Student: Which surface does this nanobody cover on its target, a DUF4124 domain-containing protein from Xanthomonadales?
Target: MQTLFAIALALNVSLPGATYKCRDAQGNWTAQACISAAPLPESDYIRQQRLRQAVYKQRRDVRDRLSMYCFRQDTRGSLYDCVDQQMLAYDIINQLAKQLGPISPNSAKLAGCMAENLDARSQATDYRRTMECYFLR
Starting binder: QVQLVESGGGLVRTGGSLRLSCAASGSISGPSIWKWYRQAPGLQREWIATIDSDEEPEYASSVEGRFTGSRENEETVYLYLNNLEPEDTAVYYCEVFIVRSFALYWGQGTQVTVSS

A model of the two together, with the target as the first chain:
């Protein structure tokens, strides 16, 4: 539901000077503002595809931030190794977060470890240090 | 594909100045981070400067105060070399990391020779 509504709103974001059009009750195109219609049910296949795309985009955004973090520190050509190690740690932390759920002492500890290891310049979390904080302290 | 071309190297006397440039042959979309390195014969490659569009440039201590990096546009960066010393003699390389394509590119280098 929210995903379909968010996509419809994104498709309705226009260039300057453009108007969005909807069909009226007679099926004609109109310049009136689109009033929300009841959303059509999404197939499980399409819903799962959108969820996979969202997870992929999130993981890519994390990799992009980690790649900047790794590259700024790199003086010896270790960028790809740094990113690979951080992405492995991210995947472990992500699975851990799912297992802990949103409200527990351990999820609070994990959130604290992530906050301690946020690099302000890159806005990347150092997930290797986050793992060390959570598992070894 | 991106190809980088360094230029502006040459022979100068001690105390002289040069401007090195690094130009990409293709378009770069989105964030990129540029670095300058140098390598003297028989020595390891040395990092010199990092040029980021969002931050002030960073420099190695060996060149800070004498070298200045700047970005002209999305495809071109400069390195201004001032107060050159014979120890600055090296091949100078640029490197770019293109974040969205997750790709590194190197130039072939430009020779800087500082005579006494």
């Amino acid at each position: 539901m929210q995903t379909l509504f968010a996509i419809a709103l994104a498709l309705n974001v226009s260039l300057p000077g453009a108007t969005y059009k909807c069909r009226d009750a007679q099926g004609n195109w109109t310049a009136q503002a689109c009033i929300s219609a009841a959303p059509l049910p999404e197939s499980d296949y399409i819903r799962q595809q959108r969820l996979r795309q969202a997870v992929y985009k999130q993981r890519r955004d994390v990799r992009d931030r980690l790649s900047m973090y790794c590259f700024r520190q790199d003086t010896r050509g270790s960028l790809y190794d740094c990113v690979d190690q951080q992405m492995l740690a991210y995947d472990i932390i992500n699975q851990l977060a799912k297992q802990l759920g949103p409200i527990s002492p351990n999820s609070a500890k994990l959130a604290g470890c992530m906050a301690e290891n946020l690099d302000a310049r890159s806005q990347a979390t150092d997930y290797r240090r986050t793992m060390e904080c959570y598992f070894l302290r | 594909q991106v190809q980088l071309v360094e230029s502006g190297g040459g022979l100068v006397r001690t105390g002289g100045s040069l401007r090195l440039s690094c130009a990409a042959s293709g378009s770069i979309s989105g964030p990129s981070i540029w670095k300058w390195y140098r390598q003297a014969p028989g020595l390891q490659r040395e990092w010199i400067a990092t040029i980021d569009s969002d931050e002030e440039p960073e420099y190695a201590s060996s060149v800070e105060g004498r070298f200045t990096g700047s970005r002209e546009n999305e495809e071109t960066v400069y390195l201004y070399l001032n107060n050159l010393e014979p120890e600055d003699t090296a091949v100078y390389y640029c490197e770019v990391f293109i974040v969205r394509s997750f790709a590194l590119y190197w130039g072939q280098g430009t020779q800087v020779t500082v005579s006494s």

Tutor: Mainly a helical face, where the target's Met68, Phe71, Leu79 and Tyr80 lie among charged residues such as Asp64, Arg72 and Arg121. Structures and outcomes alike are computed, not measured. Numbering is sequential along each chain.

Student: In the binder, Ile33 contacts target Met68, Phe71 and Arg72, Phe97 contacts target Ser67, Phe71 and Leu79, and Glu56 has no steady partner. Is I33L+E56D+F97L likely to reinforce the interaction?

Tutor: Yes, likely reinforced, and this becomes the baseline. Leu33 keeps those contacts, Leu97 gives up Leu79, and Asp56 grazes target Arg121. Binder Glu58 gains a salt bridge to Arg72. No single replacement can take the credit.

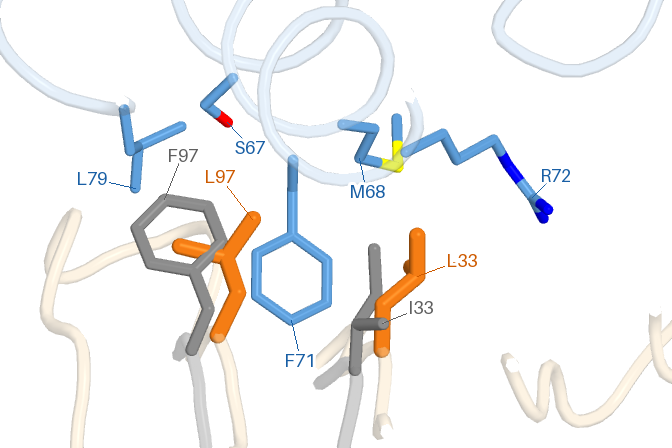
F97L and I33L near target Met68, Phe71 and Arg72, with old side chains gray, new ones orange and target residues blue. Only one of the repeated predictions is pictured each time, with dashes for its possible hydrogen bonds; the text counts only contacts that most of the models share.

Student: Leu97 meets target Ser67 and Phe71; Phe102 covers target Arg63, Ser67, Leu79, Tyr80 and Val83. Does L97T+F102I impair predicted binding?

Tutor: Yes, severely, and the complex cannot be modelled reliably. Two smaller, beta-branched side chains may fit this largely nonpolar surface poorly.

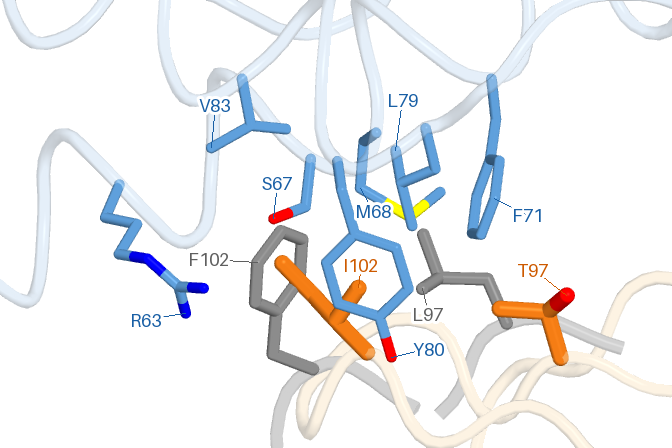
F102I and L97T near target Phe71, Leu79 and Tyr80.

Student: Val99 rests against target Asp64 and Met68. Does V99F enhance predicted binding?

Tutor: No, it reduces it sharply, leaving no trustworthy arrangement. The ring is probably too bulky against this helix.

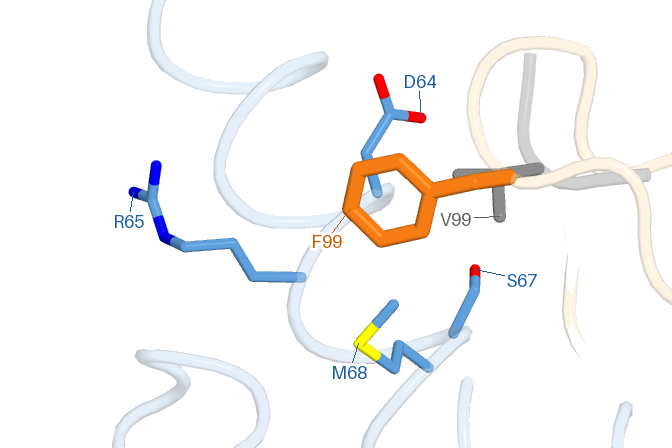
V99F beside target Asp64 and Met68.

Student: Besides that valine, binder Arg100 forms a salt bridge with target Asp64, near target Arg60. What does V99I+R100D do to predicted affinity?

Tutor: Lowers it. Ile99 keeps valine's contacts. Asp100 hydrogen-bonds to Arg60 through the backbone, but faces Asp64 with a like charge, a plausible cause.

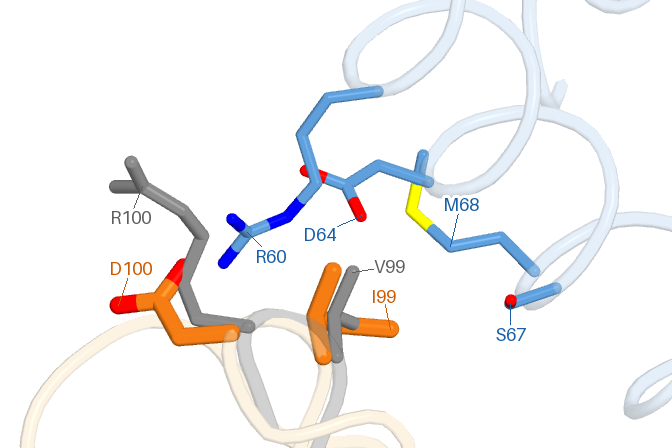
V99I and R100D near target Arg60, Asp64 and Met68.

Student: Ala103 grazes target Tyr80. Leu104 contacts target Phe71 and Leu79, and its backbone bonds to Tyr80. Is A103V+L104Y likely to reinforce the interaction?

Tutor: No, likely undermined. Val103 still only grazes. Tyr104 packs against Leu79 and Tyr80 and hydrogen-bonds to target Gly77's backbone, but loses Phe71 and the Tyr80 bond, perhaps a poor trade.

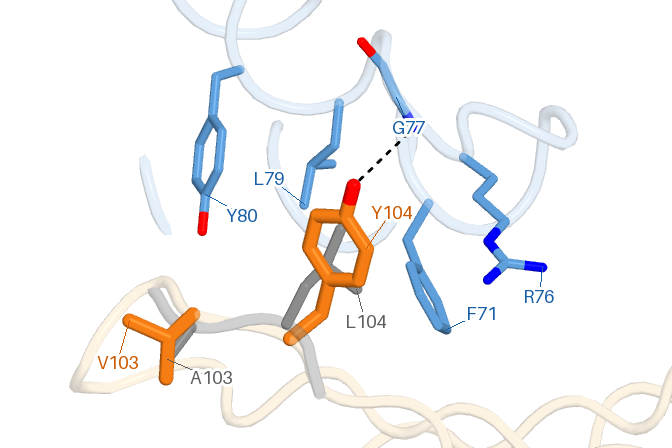
L104Y and A103V near target Phe71, Gly77 and Tyr80.

Student: Leu33 and Val99 share target Met68, while Leu104 meets target Phe71 and Leu79. Does L33F+V99P+L104F impair predicted binding?

Tutor: Yes, badly, and no dependable complex emerges. The rings could crowd the interface, or proline could distort the CDR3 loop.

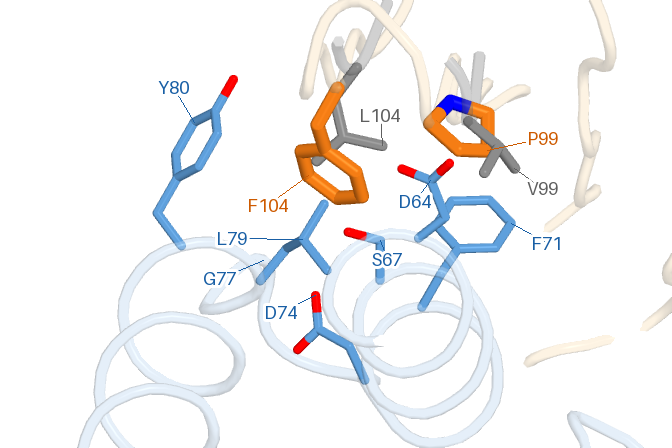
L104F and V99P near target Asp64, Phe71 and Leu79.

Student: Ser32 has no steady contact, and Glu55 forms a salt bridge with target Arg121. Does S32A+E55V enhance predicted binding?

Tutor: No, it is essentially unaltered, so the baseline stays. Ala32 finds no partner, and Val55 only brushes target Arg72. The bridge seems dispensable, perhaps because binder Glu58 also pairs with Arg121.

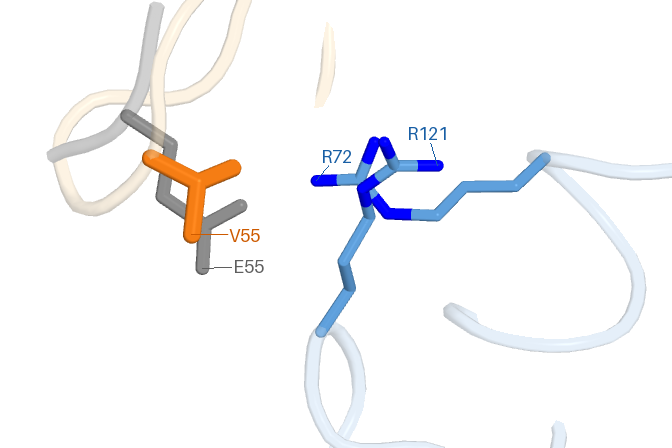
E55V near target Arg72 and Arg121.

Student: Glu58 bridges to target Arg72 and Arg121, Arg100 pairs with target Asp64, and Phe102 covers the patch around target Tyr80. What does E58L+R100Y+F102W do to predicted affinity?

Tutor: Lowers it greatly. Leu58 and Tyr100 hardly reach the target, while Trp102 loses Leu79 and the backbone bond to Tyr80. The missing salt bridges probably contribute.

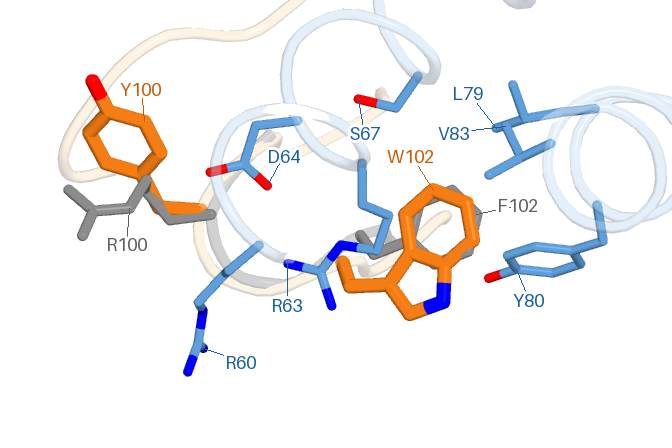
F102W and R100Y near target Asp64, Tyr80 and Val83.

Student: With Arg100 paired to target Asp64, is R100K alone likely to reinforce the interaction?

Tutor: No, likely left as is, and arginine stays. Lysine keeps the salt bridge and adds a backbone bond to target Arg60, suggesting either positive side chain can serve.

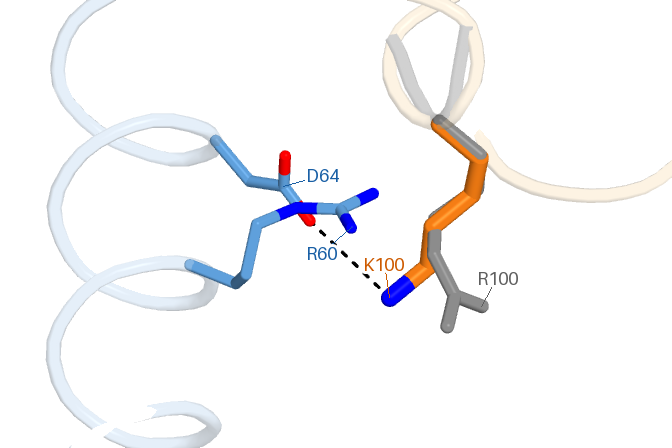
R100K beside target Arg60 and Asp64.

Student: Phe102 spans target Arg63, Ser67, Leu79, Tyr80 and Val83. Does F102L impair predicted binding?

Tutor: No, it improves it and becomes the baseline. Leucine leaves Arg63 and Ser67 but keeps the other three and the backbone bond to Tyr80. Binder Arg100 now also packs against target Arg60. Leucine may simply fit the hydrophobic patch more comfortably than a ring.

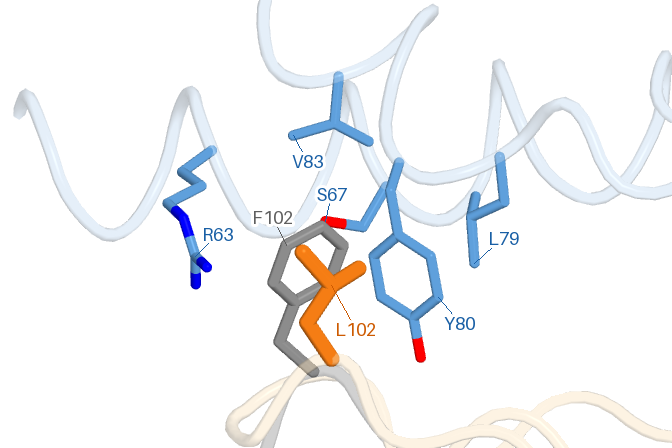
F102L near target Leu79, Tyr80 and Val83.

Student: Asp52 pairs with target Arg72, Glu58 with both Arg72 and Arg121, and Leu104 lies against target Phe71, Leu79 and Tyr80. Does D52M+E58K+L104P enhance predicted binding?

Tutor: No, it reduces it drastically, with no credible docking. Removing both acids and placing lysine near arginines is probably costly, and proline may disturb the backbone.

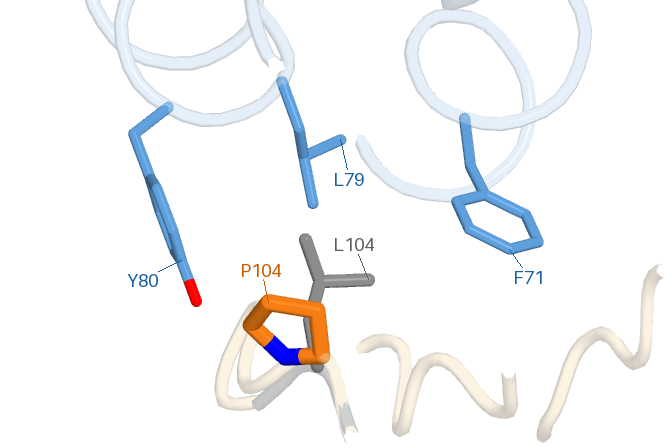
L104P, laid onto the earlier design's pose, near target Phe71, Leu79 and Tyr80.

Student: Leu33 touches target Met68, Phe71 and Arg72, Glu58 holds the two arginines, and Leu102 meets target Leu79, Tyr80 and Val83. What does L33T+E58Q+L102F do to predicted affinity?

Tutor: Lowers it steeply, and the binder's placement becomes uncertain. Phe102 was workable earlier, so I suspect lost hydrophobic packing at 33 or lost charge at 58.

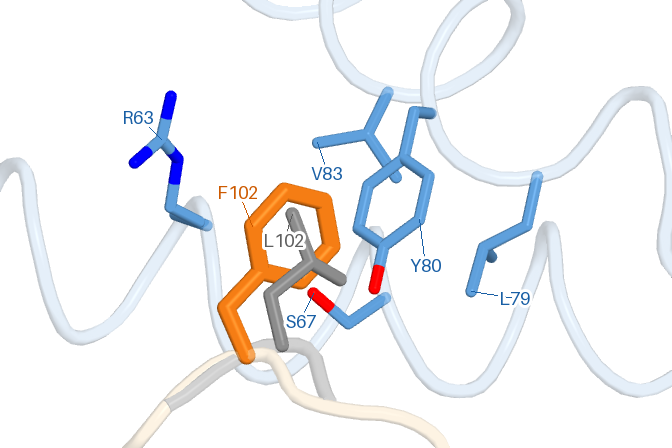
L102F near target Leu79, Tyr80 and Val83.

Student: Pro31 has no steady contact, and Glu55 still pairs with target Arg121. Is P31K+E55V likely to reinforce the interaction?

Tutor: Yes, likely reinforced, and both enter the baseline. Lys31 packs against target Met68, while Val55 skims Arg72 and Arg121. E55V changed little alongside S32A, which points toward Lys31, though it is never tested alone.

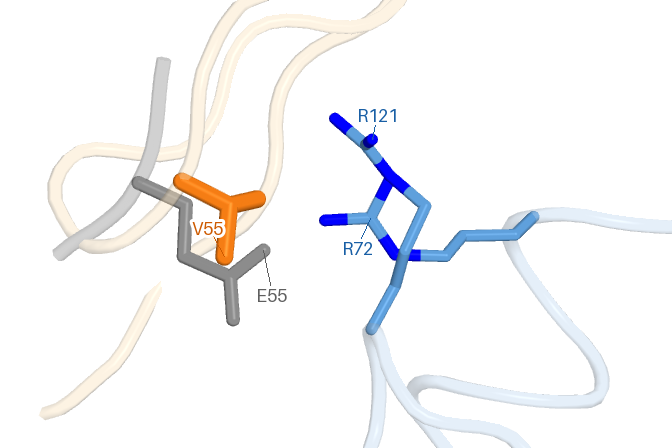
E55V beside target Arg72 and Arg121.

Student: Lys35 lies against target Phe71 and hydrogen-bonds to the backbone of Phe71 and Asp74; Ala103 grazes target Tyr80. Does K35Y+A103I impair predicted binding?

Tutor: Yes, heavily, and no convincing complex forms. Tyrosine probably cannot reproduce lysine's bonds to the backbone carbonyls, though Ile103 may contribute.

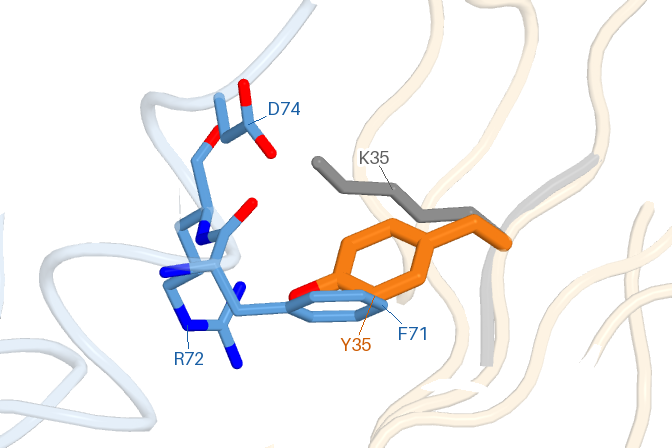
K35Y, laid onto the earlier design's pose, near target Phe71, Arg72 and Asp74.

Student: Arg100 contacts target Arg60 and Asp64, Ala103 brushes target Tyr80, and Leu104 meets Phe71, Leu79 and Tyr80. Does R100K+A103M+L104M enhance predicted binding?

Tutor: No, it reduces it. Lys100 trades the Asp64 bridge for a backbone bond to target Arg63, Met103 remains peripheral, and Met104 loses Tyr80. R100K alone was neutral earlier, so the methionines or the combination may be responsible.

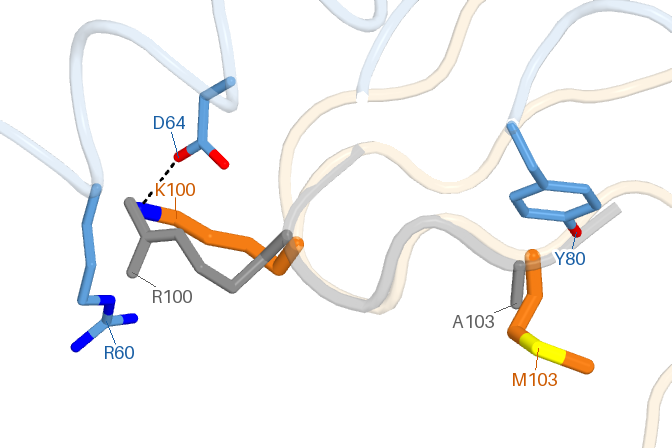
R100K and A103M near target Arg60, Asp64 and Tyr80.

Student: Which design comes out best, and what does this target want?

Tutor: The best carries P31K+I33L+E55V+E56D+F97L+F102L. It has a confidently modelled interface and is predicted to bind far better than the starting design.
Final binder: QVQLVESGGGLVRTGGSLRLSCAASGSISGKSLWKWYRQAPGLQREWIATIDSDVDPEYASSVEGRFTGSRENEETVYLYLNNLEPEDTAVYYCEVLIVRSLALYWGQGTQVTVSS

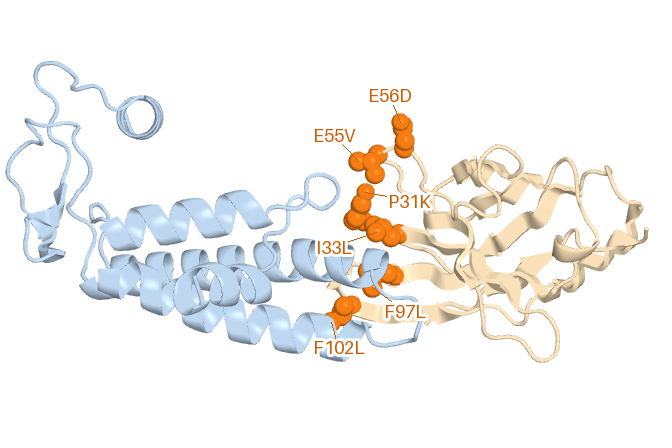
The final complex, with the target pale blue, the binder pale orange and side chains that differ from the start as orange spheres.

The predictions favor medium-sized aliphatic side chains over the target's Met68, Phe71, Leu79, Tyr80 and Val83: binder leucines at 33, 97, 102 and 104, with valine at 99. Around these, they favor binder acids at 52 and 58 facing the target's arginines, a positive residue at 100 for target Asp64, Lys35 for the target backbone, and possibly Lys31 against Met68.

They disfavor a ring at 99 and, less certainly because those replacements come in groups, added bulk at 33, 35, 103 or 104, threonine or proline at the hydrophobic contacts, and removal or reversal of the charges at 52, 58 and 100.